The target, an Hpt domain-containing protein from Sinirhodobacter: MPAPSFSGPMPAQLAKALADAREQFIRRLVPQIVEIERLQAALDEPGQLAGAIGRLAAIIHKISGVAATVGFPDLGAQAAALDLQLQRLLRTPRPRVPTGLSAMLERLMDLMEDAAFDG

The starting minibinder: VRDPFGPASPEELERAFREALRLLREFGKFEEAERLARFTWREVIADLKLFRLARRAAFRAQAEGQDPALIERALRAIRILFDERRRRARQ

The target's site is helical, with a hydrophobic patch (Val30, Pro31, Ile33, Val34, Met109, Ala116, Phe117) beside acidic residues (Glu37, Glu106, Asp110, Glu113, Asp114, Asp118). The binder meets it with helices 4 and 5. Every structure and every effect on binding here is computed, not measured. Each round makes swaps in the template, meaning the best design so far.

## Round 1

Is F51M with R56H and R79F a gain-of-affinity combination? No, predicted affinity falls sharply.

In the template, Arg56 on helix 4 forms salt bridges with the target's Glu106, Asp110 and Glu113. Binder Arg79 hydrogen-bonds to the backbone of target Phe117, a residue that binder Phe51 only grazes. The variant cannot be placed reliably, plausibly for want of the arginines.

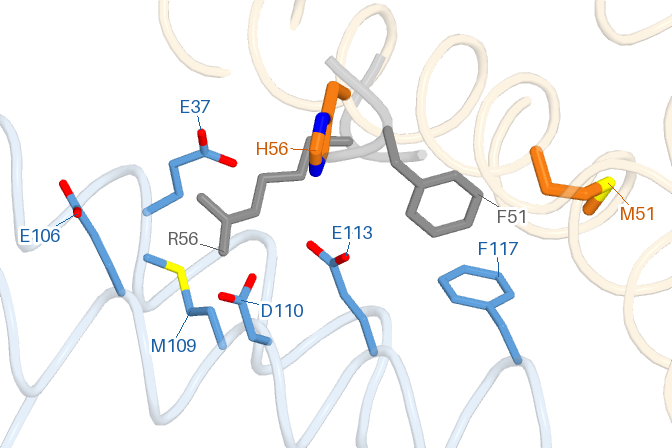
R56H and F51M near target Glu106, Asp110, Glu113 and Phe117, with old side chains gray, new ones orange and target residues blue. The close-ups each come from a single predicted structure, whose polar contacts are dashed; the text follows the consensus of the predictions, so the two can differ.

## Round 2

How should R55L rank against the template? About level in predicted binding, so the template stays.

Arg55 on binder helix 4 pairs with the target's Glu113 and Asp114 and rests against its Phe117. Leucine keeps only the Phe117 contact, which suggests that these salt bridges add little.

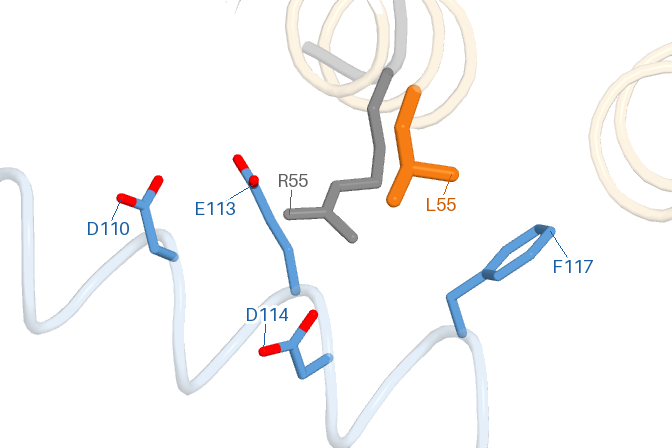
R55L beside target Glu113, Asp114 and Phe117.

## Round 3

Would ordering R79P give a better binder? No, a far worse one is predicted.

Arg79 on binder helix 5 lies against target Phe117 and bonds to its backbone. Proline cannot donate that hydrogen bond and tends to break helices; either could explain why no dependable complex emerges.

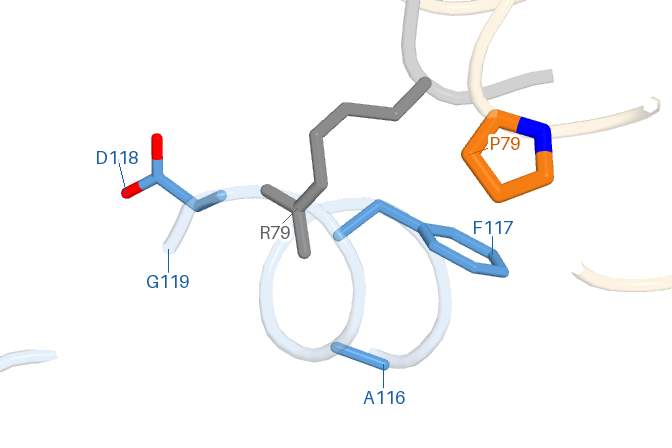
R79P near target Ala116, Phe117 and Asp118.

## Round 4

Do R56N, F82I and R86L strengthen the binder's hold? No, modelled binding gets much weaker.

The binder gives up Arg56's salt bridges, Phe82's packing against target Asp114 and Phe117, and Arg86's pairing with target Asp118. The new contacts are uncertain, but shedding positive charge opposite an acidic surface is a likely cost.

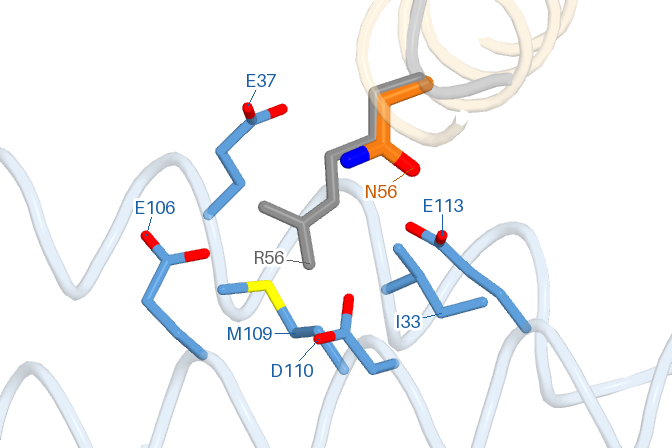
R56N, laid onto the template's pose, near target Glu106, Asp110 and Glu113.

## Round 5

Does R52Y weaken binding? Yes, severely, in the prediction.

Arg52 on binder helix 4 bridges the target's Glu106 and Asp110. Tyrosine is bulky and neutral, and the variant finds no convincing fit. Since this swap comes alone, it points to a need for arginine's charge or shape here.

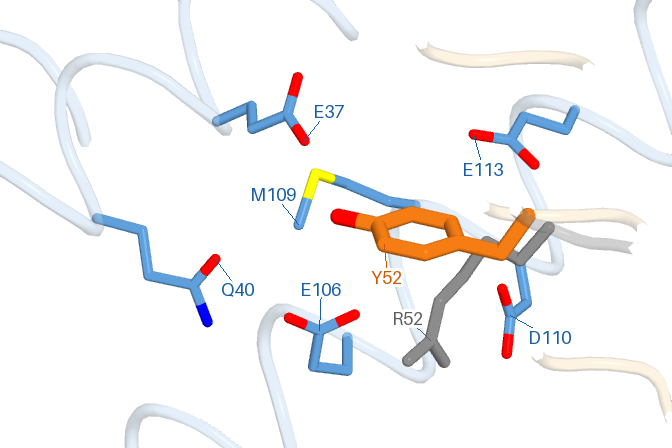
R52Y, superimposed on the template's pose, near target Glu106 and Asp110.

## Round 6

Is L48Q a gain-of-affinity swap? Yes, predicted affinity improves greatly.

Leu48 on binder helix 4 only brushes target Asp110. Glutamine hydrogen-bonds to it, so the gain probably comes from offering the carboxylate a polar partner in place of a greasy neighbour. L48Q enters the template.

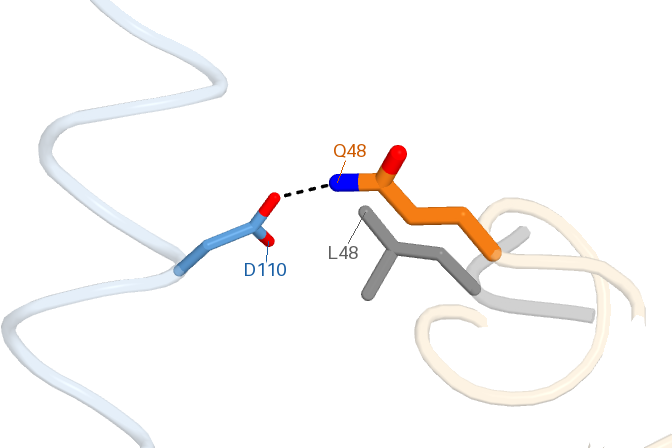
L48Q beside target Asp110.

## Round 7

Where should R55K rank against the template? Level in computed binding, and the template is unchanged.

Lysine at binder position 55 still lies against the target's Glu113 and Phe117 and keeps the Glu113 salt bridge, though not the one to Asp114. As with leucine, the position seems tolerant.

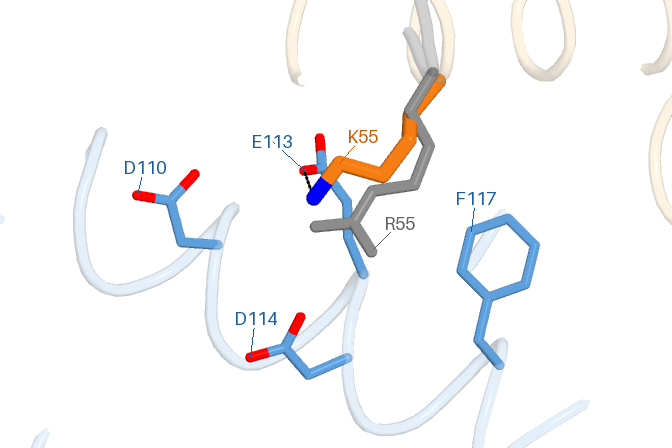
R55K near target Glu113, Asp114 and Phe117.

## Round 8

Would ordering R55K, A63V and R90A together give a better binder? Yes, a better one is predicted, and all three join the template.

On binder helix 4, Ala63 touches target Val34, while the larger valine also reaches target Pro31. Lys55 behaves as before, and position 90 on helix 5 makes no lasting contact either way. The added hydrophobic packing is a plausible cause, but A63V is not tested alone.

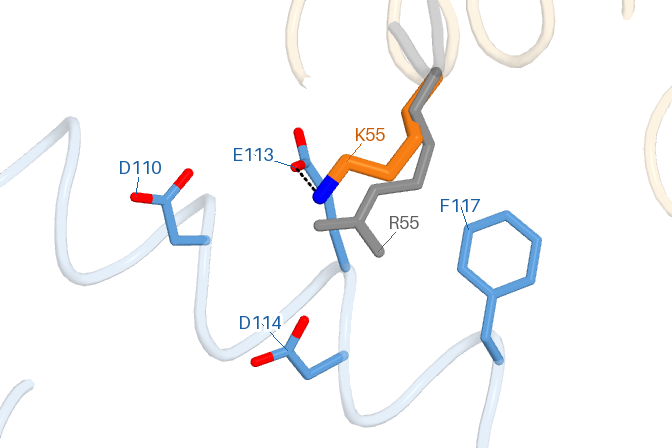
R55K with target Asp110, Glu113, Asp114 and Phe117.

## Round 9

Do R56E, R79G and R86M tighten the hold on the target? No, predicted binding is far weaker.

All three binder arginines contact the target, and without them no trustworthy pose appears. Glutamate at 56 would face the acids that arginine pairs with, probably repelling them, and glycine may loosen helix 5.

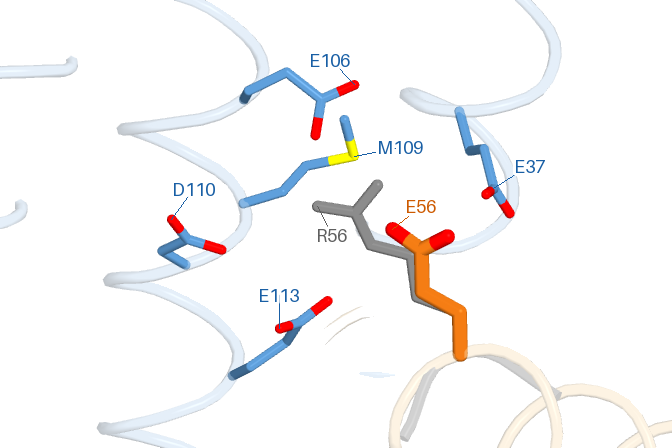
R56E, laid onto the template's pose, among target Glu37, Glu106, Asp110 and Glu113.

## Round 10

Do R56K and V63F weaken binding? Yes, computed binding drops steeply.

Binder Arg56 pairs with the target's Glu37, Glu106, Asp110 and Glu113, whereas lysine keeps only Glu37. Charge alone apparently cannot replace arginine's broad guanidinium group. Binder Phe63 adds contact with target Val30, but neighbouring Phe59 loses target Ile33, so crowding may also contribute.

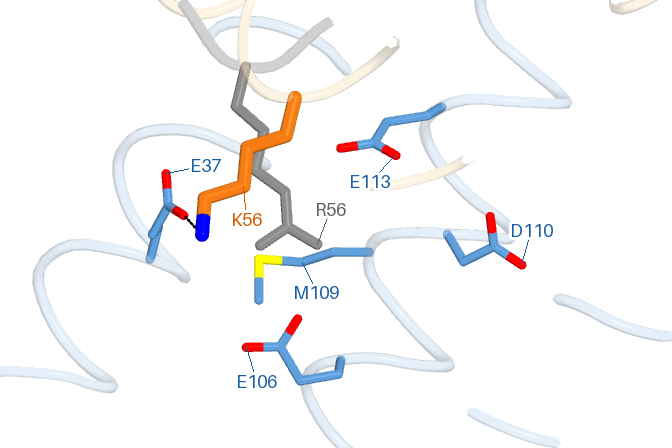
R56K amid target Glu37, Glu106, Asp110 and Glu113.

## Round 11

Is Q66K with F82H a gain-of-affinity pair? Yes, predicted affinity improves, and both swaps are carried forward.

His82 on binder helix 5 sits against the target's Asp114 and Phe117 just as phenylalanine does, and loop position 66 has no stable contact before or after. The contacts do not explain the gain, though a polar ring and extra positive charge may suit the acidic surface.

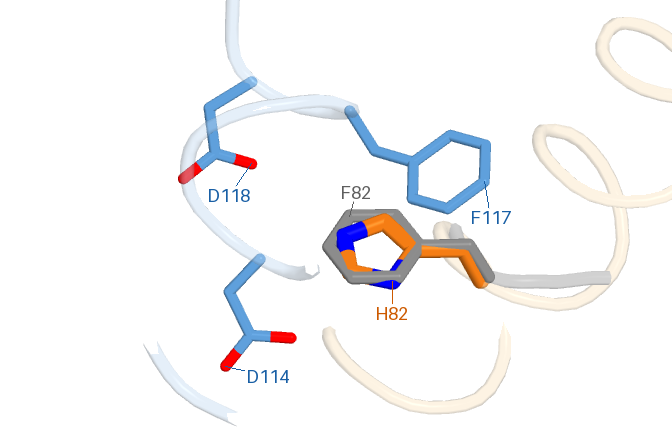
F82H beside target Asp114, Phe117 and Asp118.

## Round 12

How should R52M with F59L rank against the template? Far below it in predicted binding.

Binder Met52 touches target Asp110 but cannot form arginine's salt bridges. On helix 4, Phe59 spans the target's Val30, Ile33, Glu113 and Phe117, while leucine reaches only Val30 and Phe117. Binder Gln48 also loses its hydrogen bond. Either swap could be responsible.

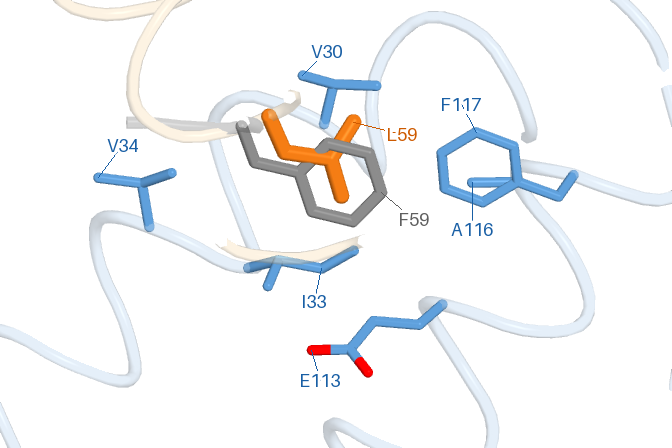
F59L among target Val30, Ile33, Glu113 and Phe117.

## Round 13

Would ordering R60L, L75E and I78V give a better binder? No, a much worse one is expected.

Arg60 on binder helix 4 pairs with target Glu37, while Leu75 and Ile78 on helix 5 lean on target Phe117. The variant's placement is unresolved. Removing a salt bridge, trimming the packing and adding an acid beside an aromatic ring could each hurt.

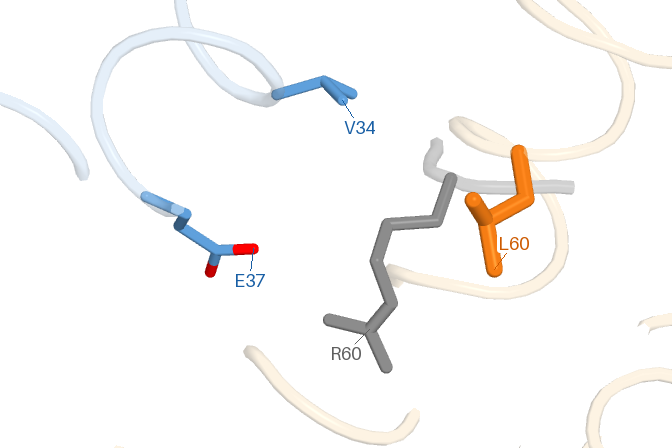
R60L near target Val34 and Glu37.

## Round 14

Do R42E and L75Y strengthen the binder's grip? No, modelled binding gets weaker.

Binder Tyr75 keeps leucine's contact with target Phe117, and position 42 on helix 3 has no persistent partner in either form. The contacts leave the loss unexplained; reversing a charge may reduce long-range attraction to the acidic site.

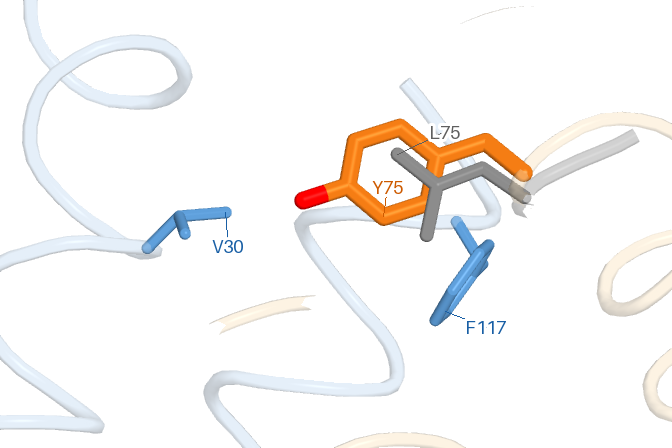
L75Y near target Val30 and Phe117.

## Round 15

Do Q48T, F59W and Q62S weaken binding? Yes, by a wide predicted margin.

Binder Thr48 loses glutamine's hydrogen bond to target Asp110, and Ser62 loses a faint touch on target Val30. Trp59 adds target Ala116 to phenylalanine's contacts, but binder Leu75 comes off target Phe117. Given round 6, the missing hydrogen bond is a reasonable suspect, alongside tryptophan's bulk.

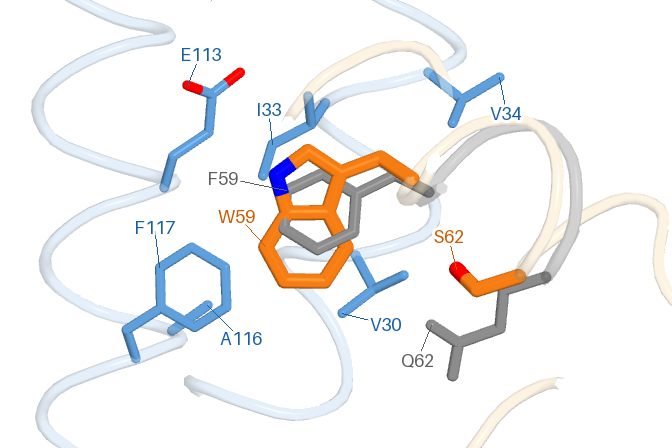
F59W and Q62S near target Val30, Ile33, Ala116 and Phe117.

## Round 16

Is R60F with R79F a gain-of-affinity pair? No, computed affinity is greatly reduced.

Phenylalanine can reproduce neither binder Arg60's salt bridge to target Glu37 nor binder Arg79's hydrogen bond to the target backbone. No reliable arrangement is found, suggesting that aromatic bulk does not make up for the lost polar contacts.

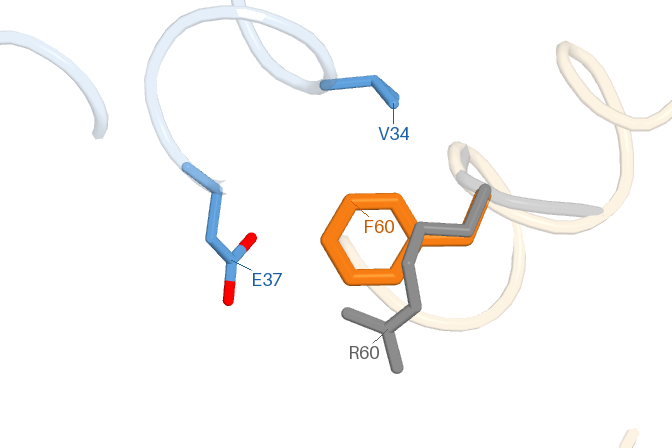
R60F beside target Val34 and Glu37.

## Round 17

Where should the F59L, V63A and H82L variant rank? Below the template in predicted binding.

Binder Leu59 trades target Ile33 for Ala116, Ala63 loses target Val34, and Leu82 loses target Phe117. Polar contacts shift too, including loss of binder Gln48's hydrogen bond. Thinner packing may let the binder slide, though no single swap can be blamed.

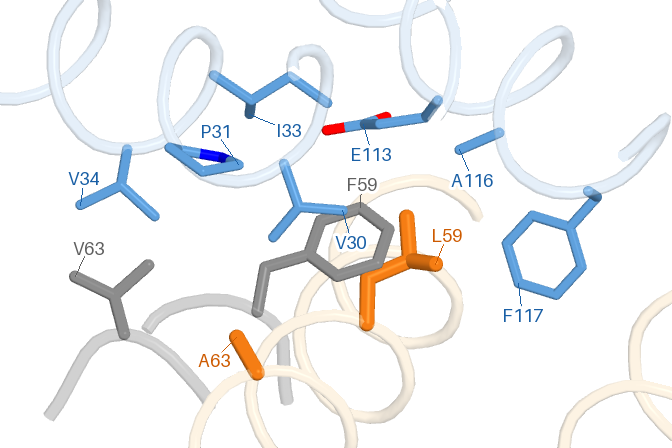
F59L and V63A near target Val30, Ile33, Val34 and Phe117.

## Round 18

Would ordering R79Q give a better binder? Yes, the prediction is a better binder, and it becomes the template.

Like arginine, binder Gln79 lies against target Phe117 and hydrogen-bonds to its backbone, so that job apparently needs no charge. Binder Lys55 loses its salt bridge to target Glu113. These contacts do not account for the gain.

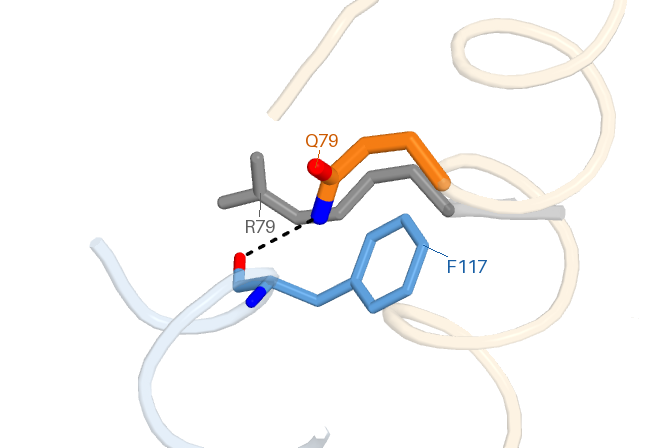
R79Q beside target Phe117.

## Round 19

Do F59I and V63Y strengthen the hold on the target? No, predicted binding is much weaker.

Binder Ile59 keeps target Val30 but loses the target's Ile33, Glu113 and Phe117. Binder Tyr63 adds target Pro31, while Arg86 loses a salt bridge to target Asp114. Isoleucine seems too short to span the patch, though tyrosine's size may also matter.

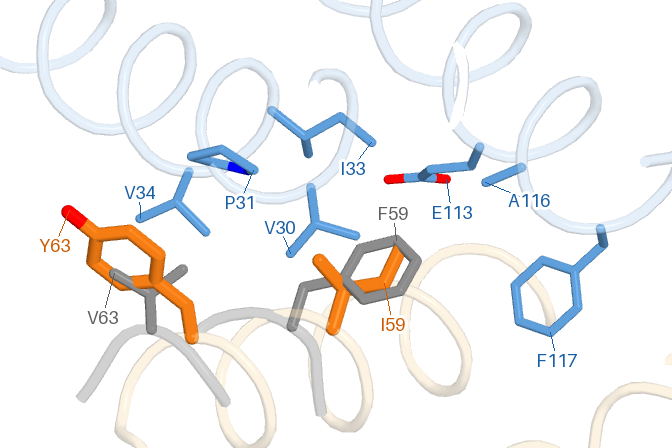
F59I and V63Y among target Val30, Pro31, Ile33, Val34 and Phe117.

## The resulting design

The best design overall comes from round 18, carries L48Q, R55K, A63V, Q66K, R79Q, F82H and R90A, and is predicted to bind far better than the start.

Its sequence: VRDPFGPASPEELERAFREALRLLREFGKFEEAERLARFTWREVIADQKLFRLAKRAAFRAQVEGKDPALIERALRAIQILHDERRRRAAQ

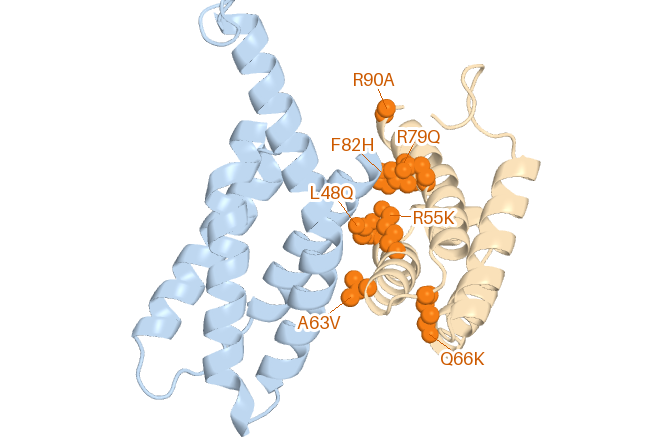
The final complex, with the target pale blue, the binder pale orange and side chains that differ from the start as orange spheres.

Against the target's acids, the predictions favor arginines at binder positions 52, 56, 60 and 86. Arg52 and Arg56 share the target's Glu106 and Asp110, Arg60 meets its Glu37, and Arg86 its Asp114 and Asp118. Of these, only Arg52 is tested alone. The clearest single gains come from neutral hydrogen-bond donors: glutamine at 48 for target Asp110, and at 79 for the backbone of target Phe117.

Over the hydrophobic patch, they favor binder Phe59 at the centre, a modest valine at 63, and Leu75, Ile78 and His82 around target Phe117. Binder position 55 accepts arginine, lysine or leucine.

They disfavor tyrosine at 52 and proline at 79. On the less direct evidence of combined swaps, they also argue against replacing Arg56 even with lysine, adding acids, resizing Phe59 or putting large rings at 63.